# An antibody interface on an XRE family regulator

The target is an XRE family transcriptional regulator from Cyanophyceae, or possibly one domain of it. The binding site combines two helical stretches, the loop between them and a few outlying residues.

Target sequence: MLTAEEFRFARAIDLERLTGIDASCFAAWSKTRQISERNLEAIATALSMTKGEVLRGFELRRQDTQLATQVSSRLKELTAS

The binder is an antibody Fv, which starts as: VH: EVQLQQSGPVLVKPGASVKISCKASGYTSIGGNIHWVRQSNGKSLEWIGRINLNTGYTSYKHNFKDKASLTVDKSSSTAYMELHSLTSEDSAVYYCARLDFDYWGQGTTLTVSS VL: QAVVTQESALTTSPGETVTLTCRSSTGAVTDGHYVNWVQEKPDHLFTGLIAGTNNRVPGVPARFSGSLIGDKAALTITGAQTEDEAIYFCALQRRLKTVFGGGTKLTVL

The two are predicted to dock like this:
């Protein structure tokens, strides 16, 4: 059984391998794209997770992506001076 | 213990269809997925496709899309491969393997002969 | 269509280190591929060795290791043994598809 924290750090290629859903979908859902109920159910079933845990996992991944963007912008500011 | 038990050898005429089974037992890992692979005359391996045992989601090698149909019976943890419009070129040993190719079925010999 | 290429045959000796490679026609093999190594011994005995580039399957001897070297995937046998004489296949998984290499026949003399 995969936890929301394990899902948070799983590589998109491993999620693809385990679920049968293309890795690009996981990348998109971890940014801005809304996930359909059908795909949410499929992921939950394939990973033996609840839909709530899958959603929590995606929320954590989205936060990580946003933080990475902020850090990258910060570093560009530091090197541009 | 993980075991992949395949159905027995098949001898058929050209044009026939056959259905090969792969029963998974002792299998407890997340992402129960089965790959299908064939080997002709002891030569290289050809990947045919994969199926998720829990969802039934499939992916096929493009040239096998019309040749093979993968299905699953969730209640028995059994994957099936149906092969269509068989020719002598389809004569091979067919294997199921689990997700990481770590465990393989014993193989099913298919002979297509007129 | 990706073609995965391996050495057709290699010869080594007991105690030597040998490296088998796996190349893709579509470009470099990277961490965006899920790389597997499989051993075939006589009478079609298939066993998995390496999953996900460098993860040894439980029970596989420590002399087997996997890596990425340059643009290729590699299987290294450190201190080859006579029982390692076999055919070795790599398999590359990407975008829900898998492509097997042609296999390397390893002879240990």
């Amino acid at each position: 059984m995969l936890t929301a924290e394990e899902f948070r750090f799983a590589r998109a290629i491993d999620l693809e391998r385990l679920t049968g859903i293309d890795a690009s979908c996981f990348a998109a859902w971890s940014k801005t794209r809304q996930i359909s109920e059908r795909n949410l159910e499929a992921i939950a079933t394939a990973l033996s997770m609840t839909k709530g845990e899958v959603l929590r996992g995606f929320e954590l991944r989205r936060q990580d992506t946003q933080l990475a963007t902020q850090v990258s912008s910060r570093l560009k500011e530091l090197t541009a001076s | 213990e993980v075991q992949l038990q395949q159905s027995g050898p098949v001898l058929v005429k050209p044009g026939a269809s056959v259905k090969i089974s792969c029963k998974a037992s002792g299998y407890t890992s997340i992402g129960g997925n089965i790959h299908w692979v064939r080997q002709s005359n002891g030569k290289s391996l050809e990947w045919i496709g994969r199926i998720n045992l829990n969802t039934g989601y499939t992916s096929y090698k493009h040239n096998f899309k019309d040749k093979a149909s993968l299905t699953v019976d969730k209640s028995s943890s059994t994957a099936y491969m149906e092969l269509h419009s068989l020719t002598s070129e389809d004569s091979a040993v067919y294997y199921c393997a689990r997700l990481d190719f770590d465990y393989w079925g014993q193989g099913t010999t298919l002979t297509v002969s007129s | 269509q990706a073609v995965v290429t391996q050495e057709s045959a290699l010869t080594t000796s007991p105690g030597e280190t040998v490296t088998l490679t796996c190349r893709s026609s579509t470009g470099a093999v990277t961490d965006g591929h899920y790389v597997n190594w499989v051993q075939e011994k006589p009478d079609h005995l298939f066993t998995g060795l390496i999953a996900g580039t460098n993860n040894r399957v439980p029970g596989v001897p420590a002399r087997f290791s996997g890596s990425l070297i340059g643009d290729k995937a590699a299987l290294t046998i450190t201190g080859a043994q006579t029982e390692d004489e076999a055919i070795y296949f790599c398999a590359l998984q990407r975008r829900l598809k898998t492509v097997f290499g042609g296999g390397t026949k390893l002879t240990v003399l």

HC and LC mark the binder's heavy and light chains, and numbering runs sequentially along each chain. Every structure and outcome here reflects a computer prediction, not a laboratory measurement. Each variant is compared with the parent sequence, the best design up to that point.

## CDR-L3 and CDR-H2

Is predicted binding preserved, improved or reduced following LC Arg95Glu?

Result: Reduced. In the parent, this CDR-L3 arginine forms a salt bridge with target Asp22, and its backbone hydrogen-bonds to target Glu16. Glutamate puts a negative charge near both acids, so repulsion is a plausible cause, though the variant cannot be placed reliably. Arginine stays.

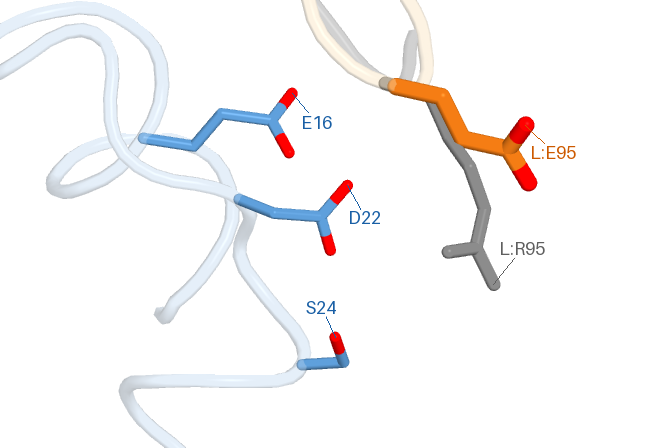
LC Arg95Glu is overlaid on the parent's pose near target Glu16 and Asp22, with the old side chain gray, the new one orange and the target blue. Dashes in these pictures mark polar contacts in a single prediction; the description keeps to bonds found in a majority of the models.

True or false: the HC Thr55Ile variant is predicted to bind less tightly than the parent sequence.

Result: False; it is predicted to bind more tightly. This CDR-H2 threonine rests against target Thr45 and Ala46. Isoleucine keeps both contacts and reaches Ala42, suggesting that this face of small helical residues suits a larger nonpolar partner. The mutation is carried forward.

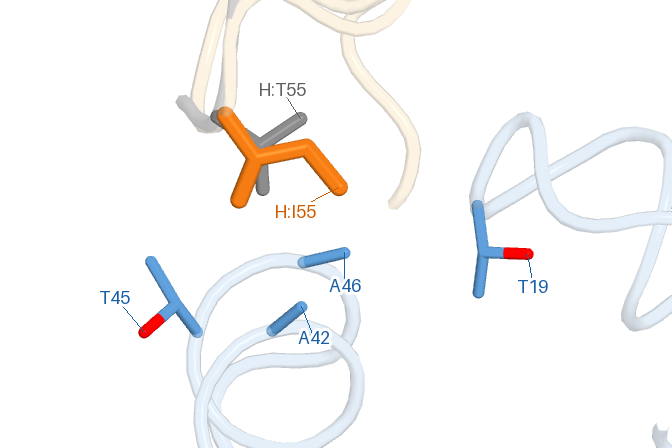
HC Thr55Ile is shown with target Ala42, Thr45 and Ala46.

Which word fits the modelled binding of HC Asn52His: stronger or weaker?

Result: Weaker. Histidine keeps asparagine's hydrogen bond to the target Leu18 backbone and adds contact with target Thr19 and Ala46. Its neighbours shift, however. HC Asn33 and Tyr57 gain hydrogen bonds, while HC Arg50 loses its bond to the target Arg17 backbone and HC Ile55 leaves target Ala46. The losses may outweigh the gains, and the parent stands.

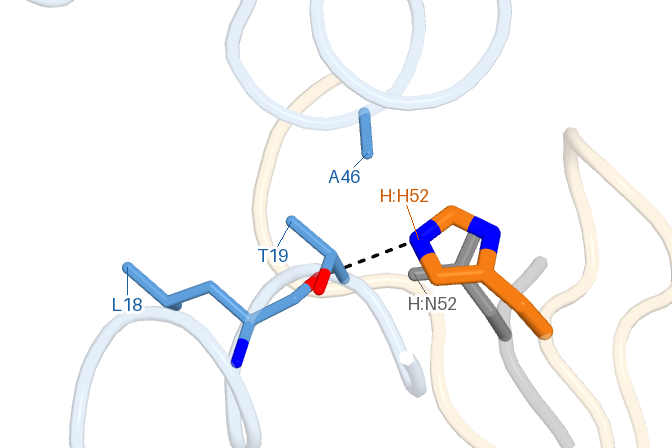
HC Asn52His is shown with target Leu18, Thr19 and Ala46.

## Around target Arg17 and the neighbouring helix

What do HC Arg50Phe and LC Gly32Ala together do to predicted affinity?

Result: They lower it sharply. No dependable binding pose emerges. HC Arg50, in CDR-H2, hydrogen-bonds to the target Arg17 backbone, which phenylalanine's side chain cannot do. LC Gly32, in CDR-L1, only grazes target Ile13. The arginine is the likelier culprit, but this pair cannot separate the two. Neither mutation is kept.

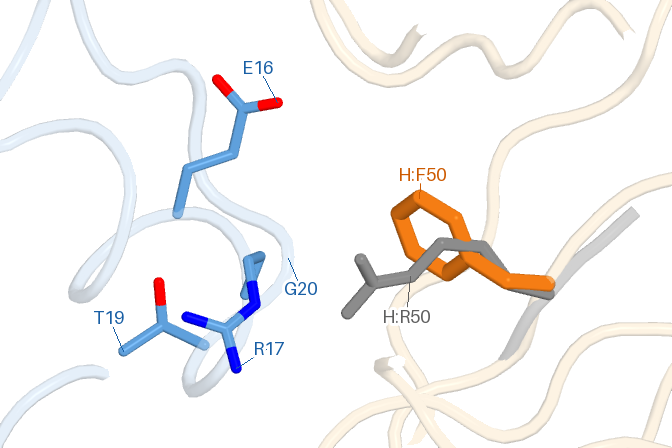
HC Arg50Phe is shown with target Glu16, Arg17, Thr19 and Gly20.

Is combining HC Asn33Val, Asn52His and Tyr57Ile favourable or unfavourable for computed binding?

Result: Favourable. HC positions 33, in CDR-H1, and 52 both give up hydrogen bonds to the target Leu18 backbone. Valine only skims target Arg17 and Leu18, while histidine settles against Thr19 and Ala46. At HC position 57, isoleucine keeps tyrosine's contact with target Ile21 and trades Ala42 for Gly20.

HC Ile30 also gains target Leu18, and HC Arg50 keeps its hydrogen bond. Since histidine alone was a setback, its smaller new neighbours may help accommodate it. All three mutations enter the parent sequence.

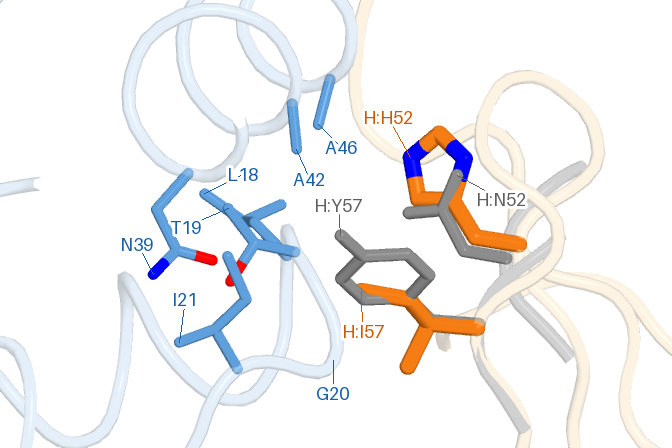
HC Tyr57Ile and Asn52His are shown with target Thr19, Gly20, Ile21, Ala42 and Ala46.

HC Gly32Asn with HC Asn54Leu: good idea or bad idea for predicted binding?

Result: Good idea; predicted affinity rises. In CDR-H2, asparagine just brushes target Thr45, whereas leucine sits against it, extending the nonpolar cover of that helix. HC position 32 has no lasting target contact either way. Leucine offers the visible explanation, but an indirect effect from position 32 remains possible. Both are carried forward.

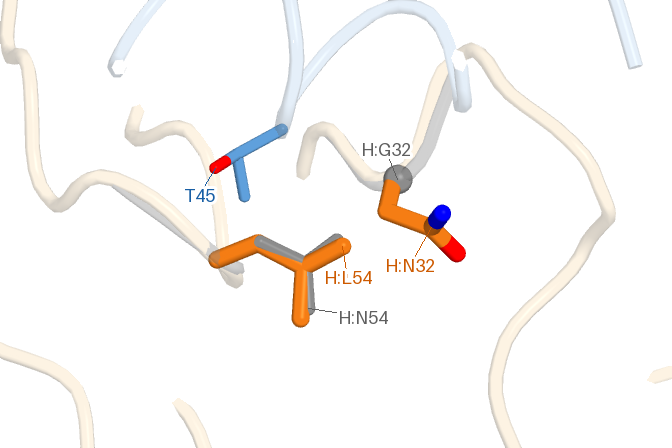
HC Asn54Leu and Gly32Asn are shown with target Thr45.

Does HC Arg50Tyr preserve, improve or reduce predicted binding?

Result: It reduces it greatly. As with phenylalanine, no trustworthy pose is found, and this time the mutation acts alone. Tyrosine can donate a hydrogen bond, but its rigid ring probably cannot reproduce the way a long, charged arginine reaches the target Arg17 backbone. Arginine is retained.

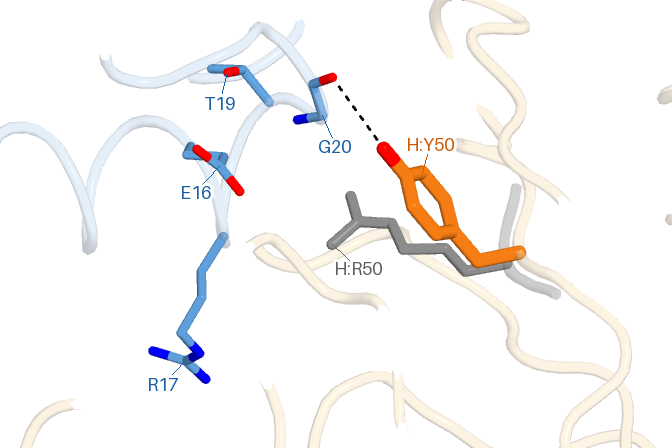
HC Arg50Tyr is shown with target Glu16, Arg17, Thr19 and Gly20.

True or false: HC Ser29Tyr is expected to bind less tightly than the parent sequence.

Result: False; predicted binding is roughly equal. This CDR-H1 serine lies at the fringe, hardly meeting target Met1 and Ser48. Tyrosine lies against both and hydrogen-bonds to the Met1 backbone. Contacts with a possibly mobile chain end may be worth little, and the parent is unchanged.

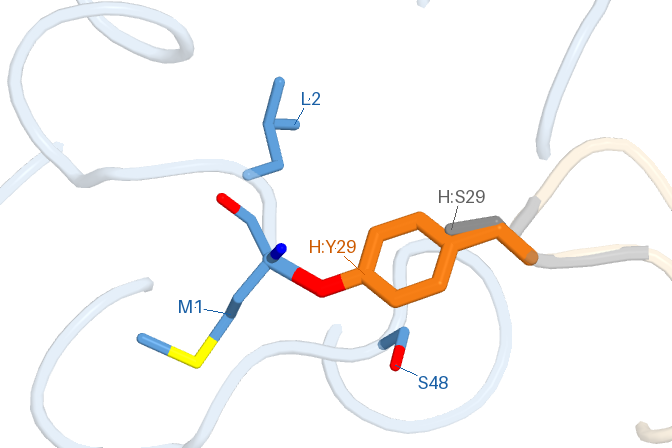
HC Ser29Tyr is shown with target Met1, Leu2 and Ser48.

Is the modelled binding of HC His52Tyr stronger or weaker?

Result: Much weaker. Histidine contacts target Thr19 and Ala46. Tyrosine instead spreads along target Arg17 through Gly20 and hydrogen-bonds to the Arg17 backbone. HC Arg50 loses its own bond there, and HC Ile57 loses target Ile21. The larger ring seems to displace more useful interactions than it supplies, so histidine stays.

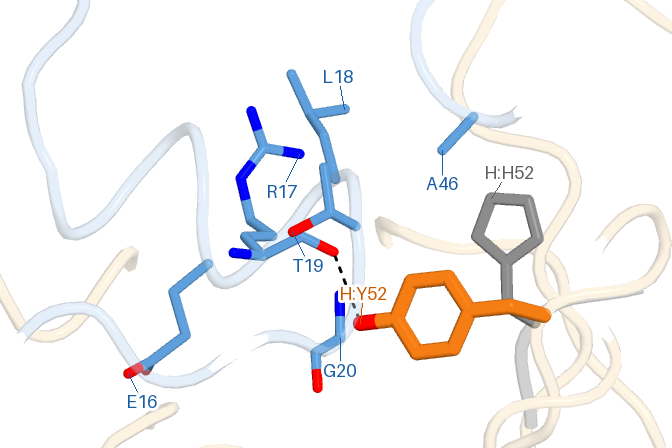
HC His52Tyr is shown with target Glu16 through Gly20 and Ala46.

## CDR-H3 and the light-chain loops

What do HC Leu99Asp and Asp100Gly do to computed affinity?

Result: They lower it substantially. In the parent's CDR-H3, leucine lies against target Arg17 while aspartate pairs with its charge. In the variant, HC Asp99 takes over both contacts and HC Gly100 makes no stable contact. A salt bridge alone is apparently insufficient: its position, the nonpolar neighbour or the loop's shape may matter. The pair is discarded.

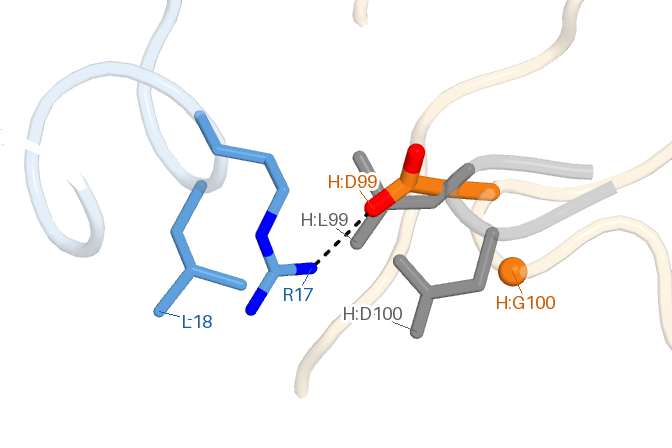
HC Leu99Asp and Asp100Gly are shown with target Arg17 and Leu18.

Are HC Ser29Thr, HC Leu99Val and LC Tyr34Phe together favourable or unfavourable for predicted binding?

Result: Unfavourable. Threonine makes firmer contact with target Met1, but the shorter valine scarcely reaches target Arg17, and HC Ile30 loses target Leu18. In CDR-L1, phenylalanine still flanks Arg17 but lacks tyrosine's hydroxyl. Looser enclosure of that arginine could explain the decline, though no mutation is isolated. None is kept.

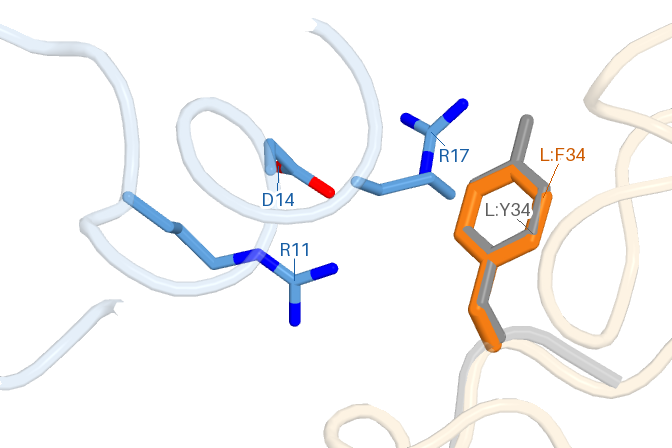
LC Tyr34Phe is shown with target Arg11, Asp14 and Arg17.

HC Gly31Asp, HC Leu99Ile and LC Arg95Leu: good idea or bad idea for modelled binding?

Result: Bad idea; predicted binding drops. Aspartate loses glycine's faint contacts with target Leu18 and Ala46, while isoleucine keeps target Arg17 and adds Leu18. LC Arg95 by now only grazes target Glu16, as does leucine. These contacts do not clearly explain the drop, although replacing a flexible glycine or removing a charge could contribute. The parent stands.

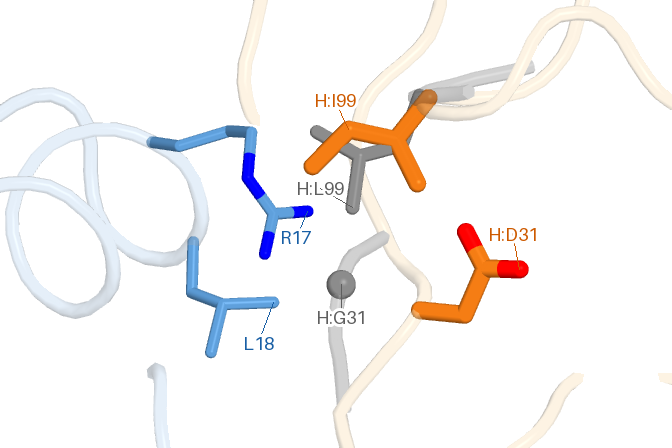
HC Leu99Ile and Gly31Asp are shown with target Arg17 and Leu18.

Following LC Asn55His, is predicted binding preserved, improved or reduced?

Result: Preserved. This CDR-L2 position makes no consistent target contact with either side chain, which fits the neutral outcome. The parent keeps asparagine.

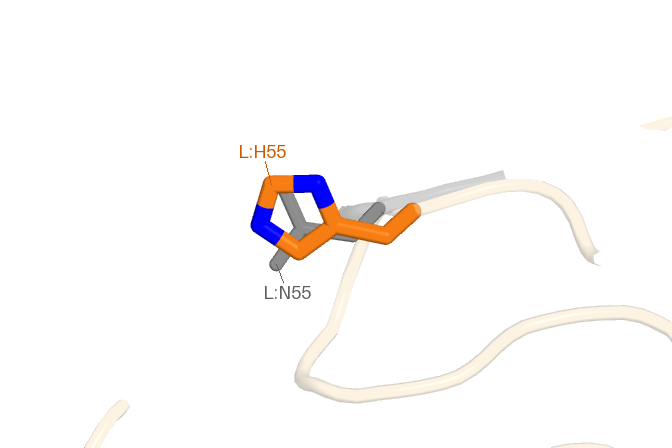
LC Asn55His is shown with no target residue close enough to draw.

True or false: LC Tyr34Phe with LC Arg95Ser is predicted to bind less tightly than the parent sequence.

Result: True, and by a wide margin. Either ring lies against target Arg17, and either residue at LC position 95 just skims target Glu16, so the contacts leave the loss unexplained. Both variants containing Tyr34Phe fare poorly, as do all those replacing LC Arg95, leaving either mutation suspect. Neither is adopted.

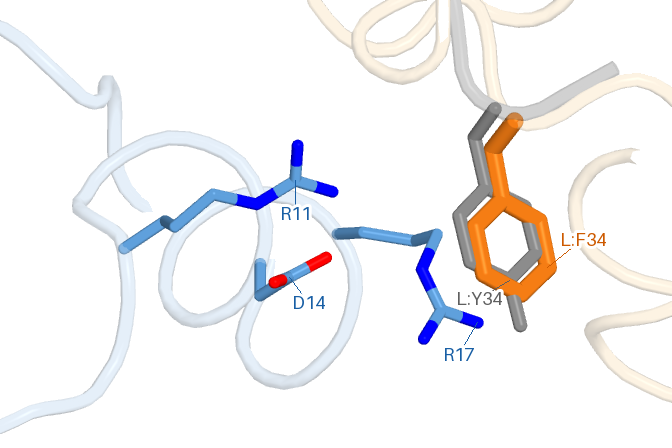
LC Tyr34Phe is shown with target Arg11, Asp14 and Arg17.

With HC Ser29Val, LC Asp31Phe and LC Tyr34Glu, is computed binding stronger or weaker?

Result: Far weaker. The binder shifts on the target. Valine loses serine's light contacts with target Met1 and Ser48, and LC position 31 loses its backbone hydrogen bond to target Arg11. Glutamate might seem a natural partner for target Arg17, yet it ends up against target Thr32. The two CDR-L1 residues may help orient the antibody, though their roles are not separated. The parent is retained.

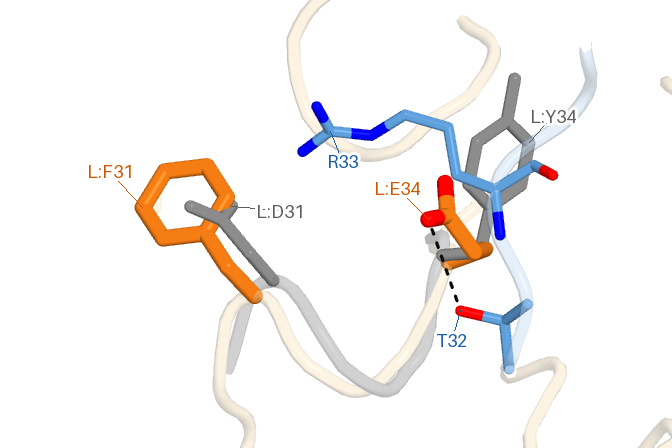
LC Tyr34Glu and Asp31Phe are shown near target Thr32 and Arg33, with the old binder overlaid on the new pose.

## What this target wants from a binder

The best design carries HC Gly32Asn, Asn33Val, Asn52His, Asn54Leu, Thr55Ile and Tyr57Ile, with the light chain unchanged. Its interface is modelled confidently, and its predicted binding is far better than the starting design's.

Final sequence: VH: EVQLQQSGPVLVKPGASVKISCKASGYTSIGNVIHWVRQSNGKSLEWIGRIHLLIGITSYKHNFKDKASLTVDKSSSTAYMELHSLTSEDSAVYYCARLDFDYWGQGTTLTVSS VL: QAVVTQESALTTSPGETVTLTCRSSTGAVTDGHYVNWVQEKPDHLFTGLIAGTNNRVPGVPARFSGSLIGDKAALTITGAQTEDEAIYFCALQRRLKTVFGGGTKLTVL

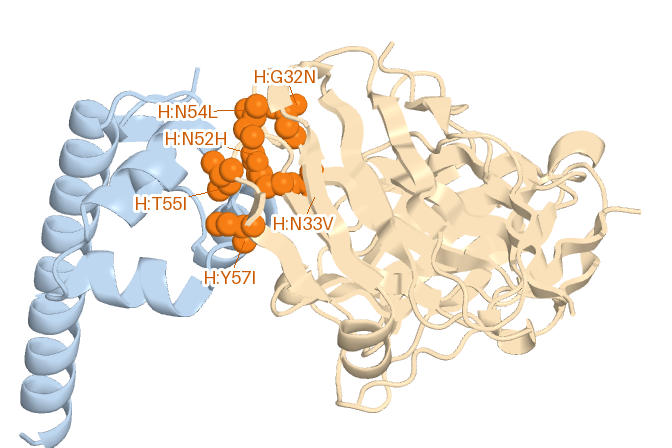
The final complex shows the target in pale blue, the binder in pale orange and the side chains that differ from the start as orange spheres.

The predictions favor surrounding target Arg17: HC Arg50 bonds to its backbone, HC Asp100 pairs with its charge, and HC Leu99 and LC Tyr34 supply aliphatic and aromatic contact. They also favor retaining LC Asp31 near target Arg11, LC Leu96 against target Glu16 and Gly20, and LC Arg95, despite its slight final contact.

Across target Gly20, Ile21, Ala42 and Thr45, they favor branched nonpolar side chains at HC positions 54, 55 and 57, with Ile55 the one gain shown in isolation. HC Ile30 adds nonpolar cover for target Leu18 and Leu47. HC His52 suits target Thr19 and Ala46 when accompanied by HC Val33 and Ile57.

The predictions argue against aromatic rings at HC position 50, tyrosine at HC position 52, glutamate at LC position 95 and relocating the CDR-H3 acid. Extra contacts at the target's N-terminus offer little predicted benefit, and new contacts near the centre appear costly when they displace HC Arg50's hydrogen bond.